The target is gluconokinase from the Fusarium solani species complex, an enzyme that phosphorylates gluconate. The site is a mostly helical surface bordered by loops.

Target sequence: MTVQTIPNKTIFVVSGPAGSGKSTVATYVSQQSVIPYLEGDDFHPPANIAKMGNGIPLTDGDRWDWLVTLRNAATEQLKSSNAVIVTCSSLRRKYRDVFRVVPYHDPTVQLCFIYLKVGEEQLQARVRARGGHYMKETMVRSQLEDLEEPAGDEVDAITFDVQRDPATVCKDVLNRVRTILH

Starting minibinder, 94 residues: RSRREMMIDLLFYMYDQILLSAERMWREGPTLDAVRHIMKEIEDFADIFEVFAEENPGVYDDDYDRLEDQLDELEDLYEELEDEEEELEEALGV

The predicted pose of the binder on its target:
Amino acid sequence: MTVQTIPNKTIFVVSGPAGSGKSTVATYVSQQSVIPYLEGDDFHPPANIAKMGNGIPLTDGDRWDWLVTLRNAATEQLKSSNAVIVTCSSLRRKYRDVFRVVPYHDPTVQLCFIYLKVGEEQLQARVRARGGHYMKETMVRSQLEDLEEPAGDEVDAITFDVQRDPATVCKDVLNRVRTILH
Amino acid sequence: RSRREMMIDLLFYMYDQILLSAERMWREGPTLDAVRHIMKEIEDFADIFEVFAEENPGVYDDDYDRLEDQLDELEDLYEELEDEEEELEEALGV
Repeated sequence: MTVQTIPNKTIFVVSGPAGSGKSTVATYVSQQSVIPYLEGDDFHPPANIAKMGNGIPLTDGDRWDWLVTLRNAATEQLKSSNAVIVTCSSLRRKYRDVFRVVPYHDPTVQLCFIYLKVGEEQLQARVRARGGHYMKETMVRSQLEDLEEPAGDEVDAITFDVQRDPATVCKDVLNRVRTILH
Repeated sequence: RSRREMMIDLLFYMYDQILLSAERMWREGPTLDAVRHIMKEIEDFADIFEVFAEENPGVYDDDYDRLEDQLDELEDLYEELEDEEEELEEALGV
């Protein structure tokens, strides 16, 4: 008998900088796989929303309460579903580790990061195309400076290159999600 | 449940992962990238522990004692990794 037959719940975290397409991918996968979707930005306290709206970077302390709240909401969702998909930039390893506490304590839950990799030029182009009435270029650079891409030892993370068209990325992610769930 | 308990859980998880990574690295043969990666993880642990201690002044229970012991062990490992980093840099000519 092996322990690897124990996990029967899955948390998918769609990860990457703002503008990488997290919400598009999460929405598509949620609809096609009929699994609950939590928009991670909805779980920020009002103080964080105010900082982000004014272009002020969040501190680690600002992020801890948000990440824990989002993680707990995902875990709560697993009481009524075998899977949940959340969006969360989780740009640094220590932020991803907040989610990893769940399977660390509960081996019936597995965790999968779906990391959307995008280069700076493509990200800036996406931000410009969506409208430039606020200083998104500064935010893009700040996020890329914070970025710690999943390392090779982060075996729960799968990287998808989003230089390709969004429909192809969505289908590739969906196929991988279906494989993990089966 | 509480912010304190969640930080303790995170720090315990990080400690276990740092030790596993170090054990694997020593078994497989250290590389400059692996040494620096583990040093970075220890720095993150220390930074989070500092916030934890500052937010919970005067609370010296068994969990605090365990985390303090873990930090001491990681500081010793960090010094060992600094030595290994220097040796690897010399061997690579950098």

The target offers nonpolar surface at Trp64, Val68, Val98, Val101 and Tyr104, among charged residues such as Arg71, Arg93, Lys94 and Asp97. The binder meets it with two helices. Each mutant is built on and compared with the incumbent, the best design so far. All structures and effects here come from computational prediction, not from measurement.

The predicted effect of Asp9 to Leu with Tyr13 to His on binding is strongly negative. In the incumbent's first helix, Asp9 hydrogen-bonds to target His105, while Tyr13 lies against target Asp97, Arg100 and Tyr104. The mutant cannot be placed reliably, so its contacts are unknown, and either mutation could be responsible.

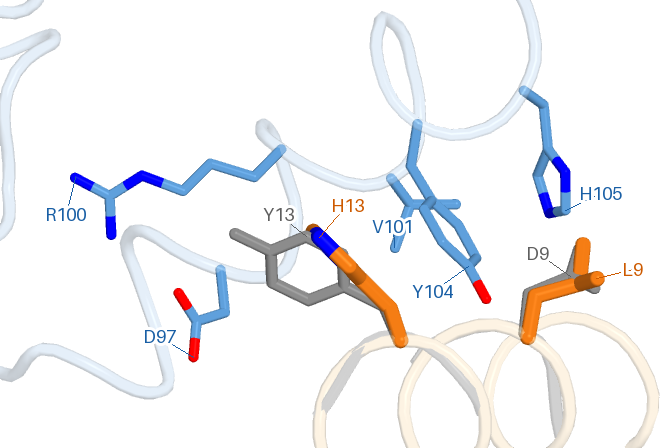
Tyr13 to His and Asp9 to Leu are overlaid on the earlier pose near target Tyr104 and His105, with old side chains gray, new ones orange and target residues blue. These views use one predicted model apiece and draw its polar contacts as dashes; a bond that most other predictions lack is treated as absent in the text.

Following Phe12 to Trp, His37 to Tyr and Glu41 to Trp, the binder is expected to bind about as tightly as the incumbent. Position 12 still only grazes target Tyr104. On the second helix, Tyr37 preserves a hydrogen bond to target Arg93 and reaches Ala151, while Trp41 trades a salt bridge with Arg93 for a hydrogen bond to target Asp97. Gains and losses may cancel, and the incumbent stays.

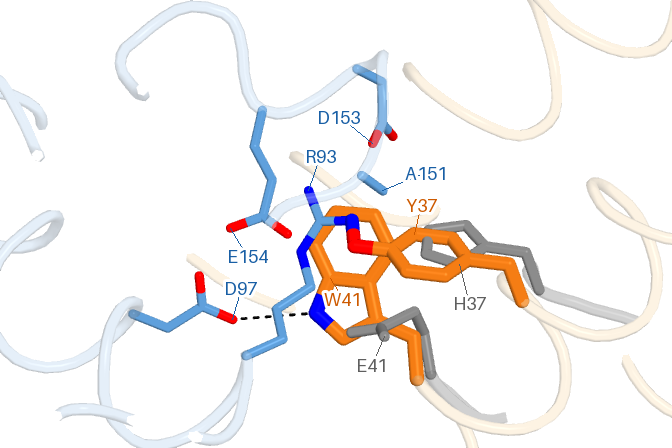
His37 to Tyr and Glu41 to Trp are shown with target Arg93, Asp97 and Ala151.

For the Leu10 to Ala and Glu41 to Asp mutant, predicted binding is far worse. No reliable pose emerges. Leu10, on the first helix, ordinarily rests against target Asp97 and Val98, and alanine may be too small to cover them, although the shortened acid at 41 complicates that reading.

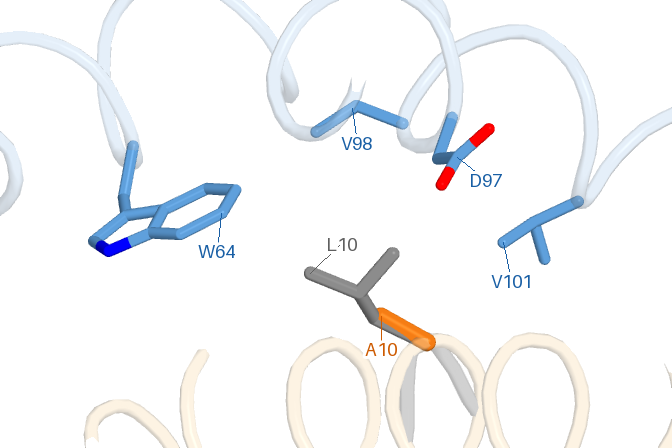
Leu10 to Ala is overlaid on the earlier pose beside target Trp64, Asp97, Val98 and Val101.

The computed effect of His37 to Arg with Glu41 to Asp on binding is positive, and this mutant becomes the incumbent. Arg37 touches target Ala151, though it gives up the hydrogen bond to target Arg93 and brings a like charge near it. Asp41 keeps the salt bridge to Arg93. These contacts do not clearly explain the gain, but tolerance of Asp41 here points to Ala10 as the previous mutant's problem.

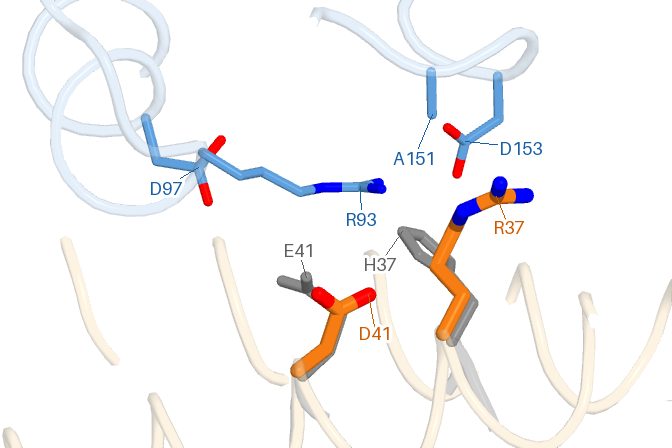
His37 to Arg and Glu41 to Asp appear with target Arg93, Ala151 and Asp153.

Following Asp9 to Ile and Asp41 to Glu, the binder is predicted to bind far less tightly. The incumbent's aspartates engage target His105 and Arg93, respectively, while the mutant has no dependable pose. Since the starting design accommodates Glu41, suspicion falls on isoleucine, which cannot make the side-chain hydrogen bond, but neither mutation is tested alone.

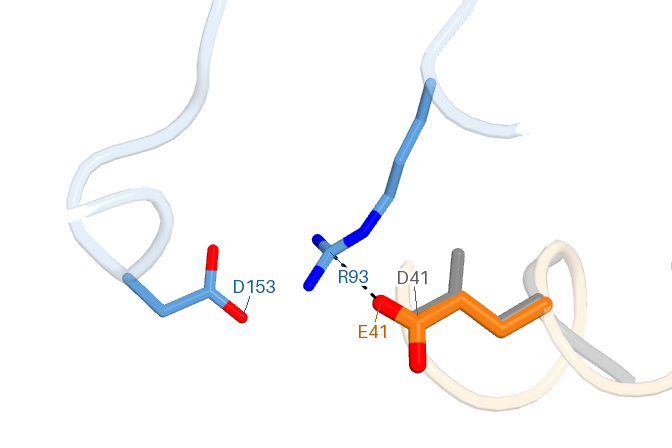
Asp41 to Glu is shown beside target Arg93 and Asp153.

For the Leu10 to Phe and Val51 to Leu mutant, the modelled interface binds far worse. Phe10 touches target Asp97, Val98 and Val101, just as leucine does, but the binder sits differently, and position 51 on the second helix, previously without a steady partner, meets target Tyr104. The added bulk may disfavor the original fit.

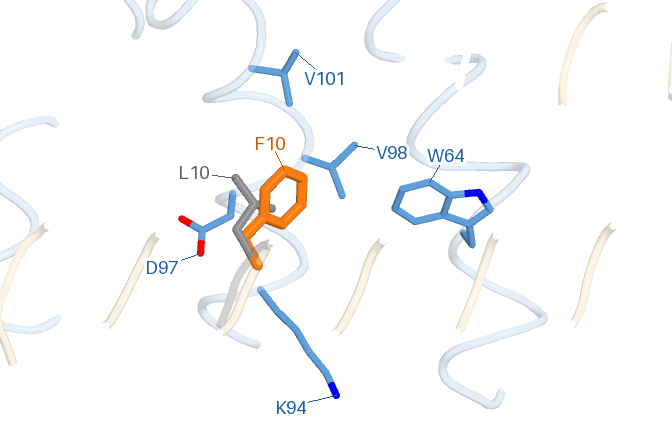
Leu10 to Phe is shown near target Asp97, Val98 and Val101, with the old binder laid onto the new pose.

The predicted effect of Arg3 to Lys with Lys40 to Leu on binding is neutral, so neither is kept. Lys3 preserves the first helix's salt bridge to target Asp65. Leu40 loses both an attraction to target Glu148 and a repulsion from target Arg92, plausibly an even trade.

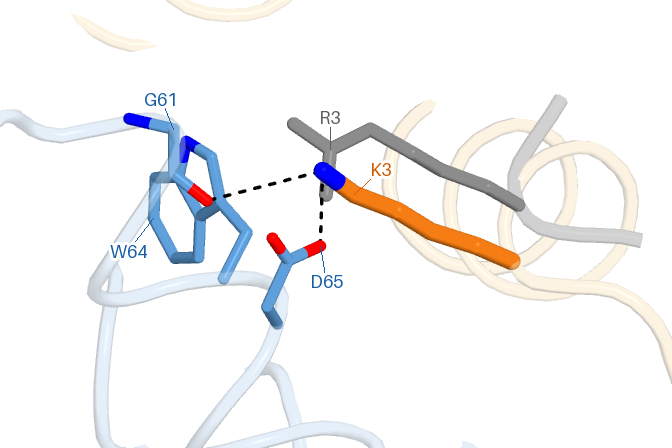
Arg3 to Lys appears with target Gly61, Trp64 and Asp65.

Following Met6 to Glu, the binder is expected to bind more tightly, and it becomes the incumbent. On the first helix, Glu6 retains methionine's contact with target Val68 and adds a salt bridge to target Arg71. This single mutation earns the credit, probably because its methylenes supply packing while its carboxylate finds a complementary charge.

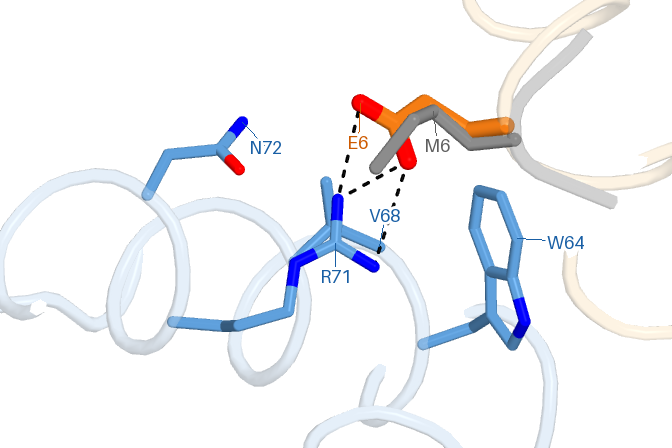
Met6 to Glu is shown beside target Val68 and Arg71.

For the Gln17 to Asn, Asp41 to Arg and Val51 to Glu mutant, the interface is predicted to bind better, and all three are carried forward. Two previously unengaged positions gain hydrogen bonds, Asn17 to target Arg93 and Glu51 to target Trp64. Arg41 still lies against Arg93, now as a like charge, but forms a salt bridge with target Asp153. The binder's Met14 also comes against target Asp97. The credit cannot be divided among the mutations.

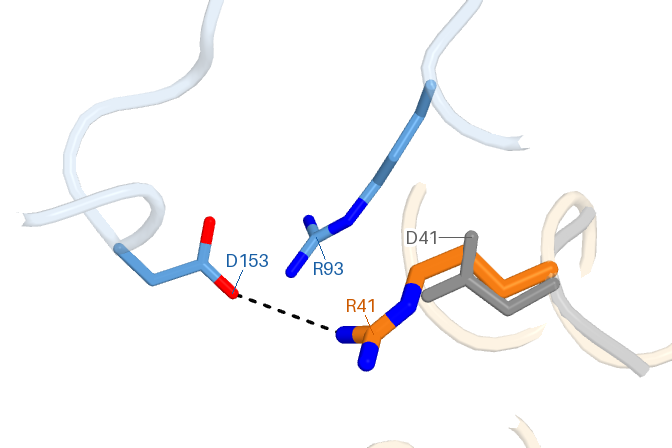
Asp41 to Arg appears with target Arg93 and Asp153.

The computed effect of Met14 to His, Asp44 to Trp and Ile48 to Leu on binding is strongly negative. His14 still touches target Asp97. Trp44 leans on target Arg93 and Lys94 but forfeits aspartate's salt bridge to Lys94, and Leu48 loses isoleucine's hold on target Trp64 and Lys94. The hydrogen bonds from binder Asn17 and Glu51 also disappear, suggesting a wider loosening.

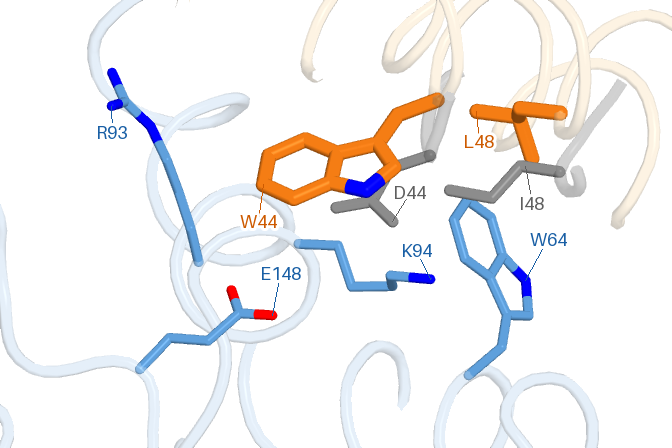
Asp44 to Trp and Ile48 to Leu are shown with target Trp64, Arg93 and Lys94.

Following Asp9 to Leu, Tyr13 to Asn and Glu51 to Leu, predicted binding is far weaker. Leu9 makes fuller contact with target Val101 than aspartate does. However, Asn13 keeps only target Tyr104 among tyrosine's partners, and Leu51 cannot hydrogen-bond to target Trp64. The new nonpolar contact apparently fails to repay these losses.

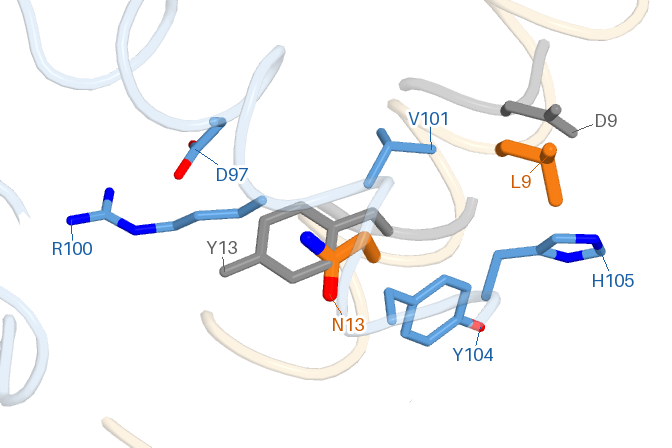
Tyr13 to Asn and Asp9 to Leu appear with target Asp97, Arg100, Val101 and Tyr104.

For the Glu6 to Ala and Asn17 to Met mutant, the modelled interface binds about the same, and the incumbent stays. Ala6 still touches target Val68 but loses the bridge to Arg71. Met17 exchanges the hydrogen bond to target Arg93 for packing against Tyr104, which may compensate.

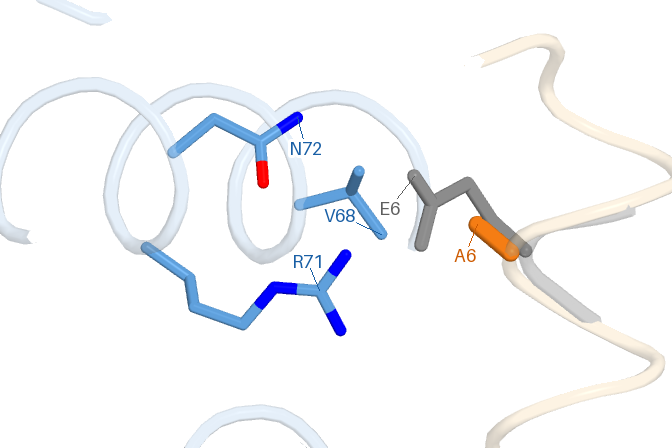
Glu6 to Ala is shown beside target Val68, Arg71 and Asn72.

The predicted effect of Met14 to Arg, Arg37 to Thr and Ile48 to Ser on binding is strongly negative. Arg14 replaces packing on target Asp97 with a salt bridge and hydrogen-bonds to the backbone of target Lys94. Yet Thr37 only brushes target Ala151, and Ser48 lets go of target Trp64 and Lys94. Lost packing seems to outweigh the new polar contacts.

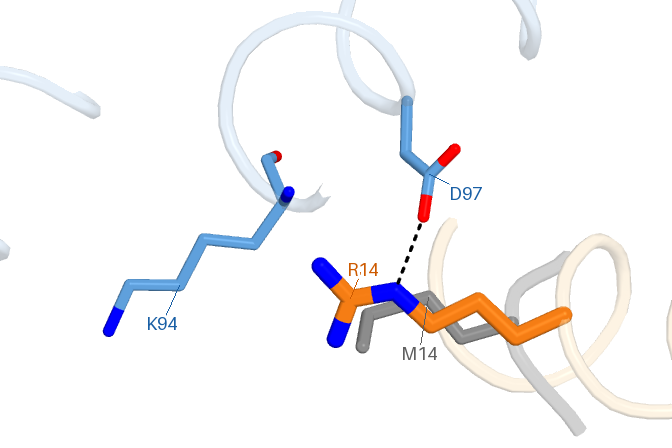
Met14 to Arg appears with target Lys94 and Asp97.

Following Asp9 to Glu and Glu23 to Arg, the binder is expected to bind about as tightly as the incumbent, which is retained. The longer Glu9 hydrogen-bonds to target His105, which Asp9 now scarcely reaches, while binder Met7 loses contact with target Trp64. Position 23 has no steady partner with either side chain.

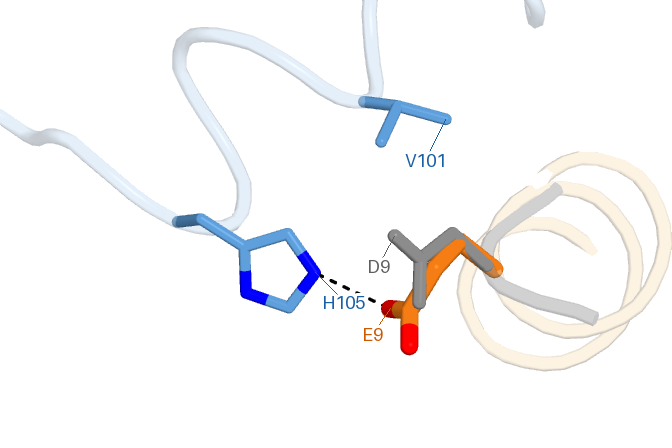
Asp9 to Glu is shown beside target Val101 and His105.

For the Phe12 to Met and Met14 to Lys mutant, computed binding is worse. Met12 turns a glancing contact with target Tyr104 into a backbone hydrogen bond, and Lys14 swaps packing on target Asp97 for a salt bridge. Elsewhere, binder Arg3, Ile48 and Glu51 lose contacts with target Gly61, Lys94 and Trp64, respectively. Pairing a charge with Asp97 may come at the expense of the surrounding fit.

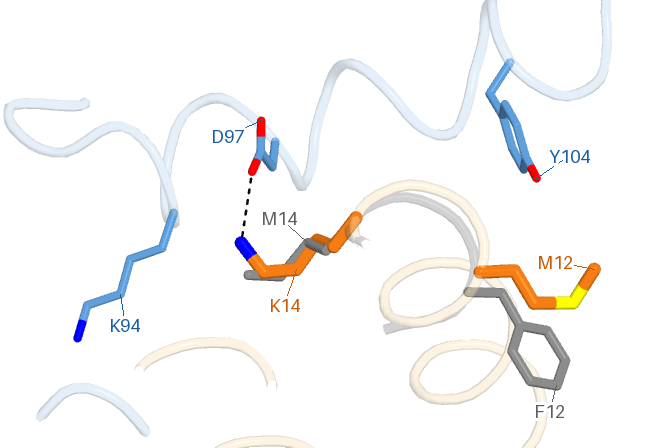
Met14 to Lys and Phe12 to Met appear with target Lys94, Asp97 and Tyr104.

The predicted effect of Lys40 to Arg with Arg41 to Val on binding is neutral, and neither is adopted. Arg40 loses the bridge to target Glu148 but avoids target Arg92. Val41 still rests on target Arg93, without the like charge, while binder Arg37 takes over the bridge to target Asp153. A neighbor can apparently cover for a lost charge.

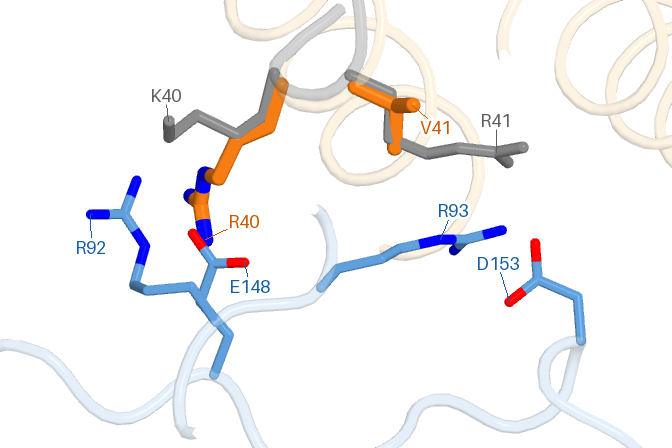
Arg41 to Val and Lys40 to Arg are shown with target Arg92, Arg93, Glu148 and Asp153.

The best design overall carries Met6 to Glu, Gln17 to Asn, His37 to Arg, Glu41 to Arg (by way of Asp) and Val51 to Glu. It is predicted to bind far better than the start, with a confidently modelled interface.

Final sequence: RSRREEMIDLLFYMYDNILLSAERMWREGPTLDAVRRIMKRIEDFADIFEEFAEENPGVYDDDYDRLEDQLDELEDLYEELEDEEEELEEALGV

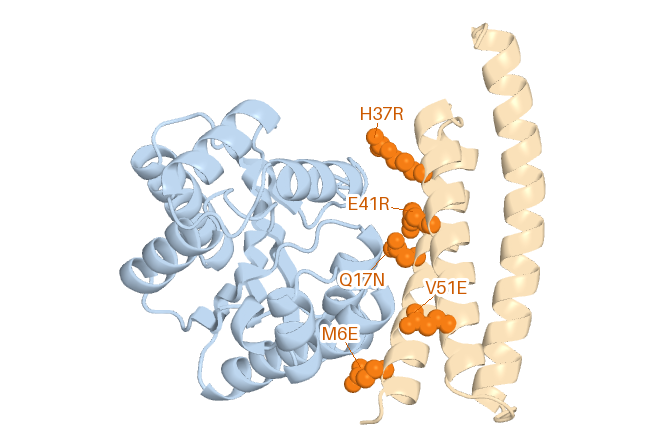
The final complex shows the target in pale blue, the binder in pale orange, and side chains that differ from the start as orange spheres.

On the binder's first helix, the predictions favor leucine at 10 against target Trp64, Asp97 and Val98, tyrosine at 13 across Asp97, Arg100 and Tyr104, and methionine at 14 on Asp97. Around these they favor a base at 3 for target Asp65, an acid at 9 near His105, and glutamate at 6 for Arg71, the only gain traced to a single mutation.

On the second helix, they favor aspartate at 44 for target Lys94, isoleucine at 48 against Trp64 and Lys94, and a hydrogen-bond acceptor at 51 for Trp64. Binder positions 17, 40 and 41 look more permissive, with arginine at either 37 or 41 able to pair with target Asp153.

The cautions come from combined mutations and remain inferences: avoid nonpolar residues at binder position 9, much smaller or larger side chains at 10, and giving up the packing at 13 or 48. Nor should a base at 14 be trusted merely because it forms a salt bridge, since the predictions favor charge pairing that leaves the surrounding fit intact.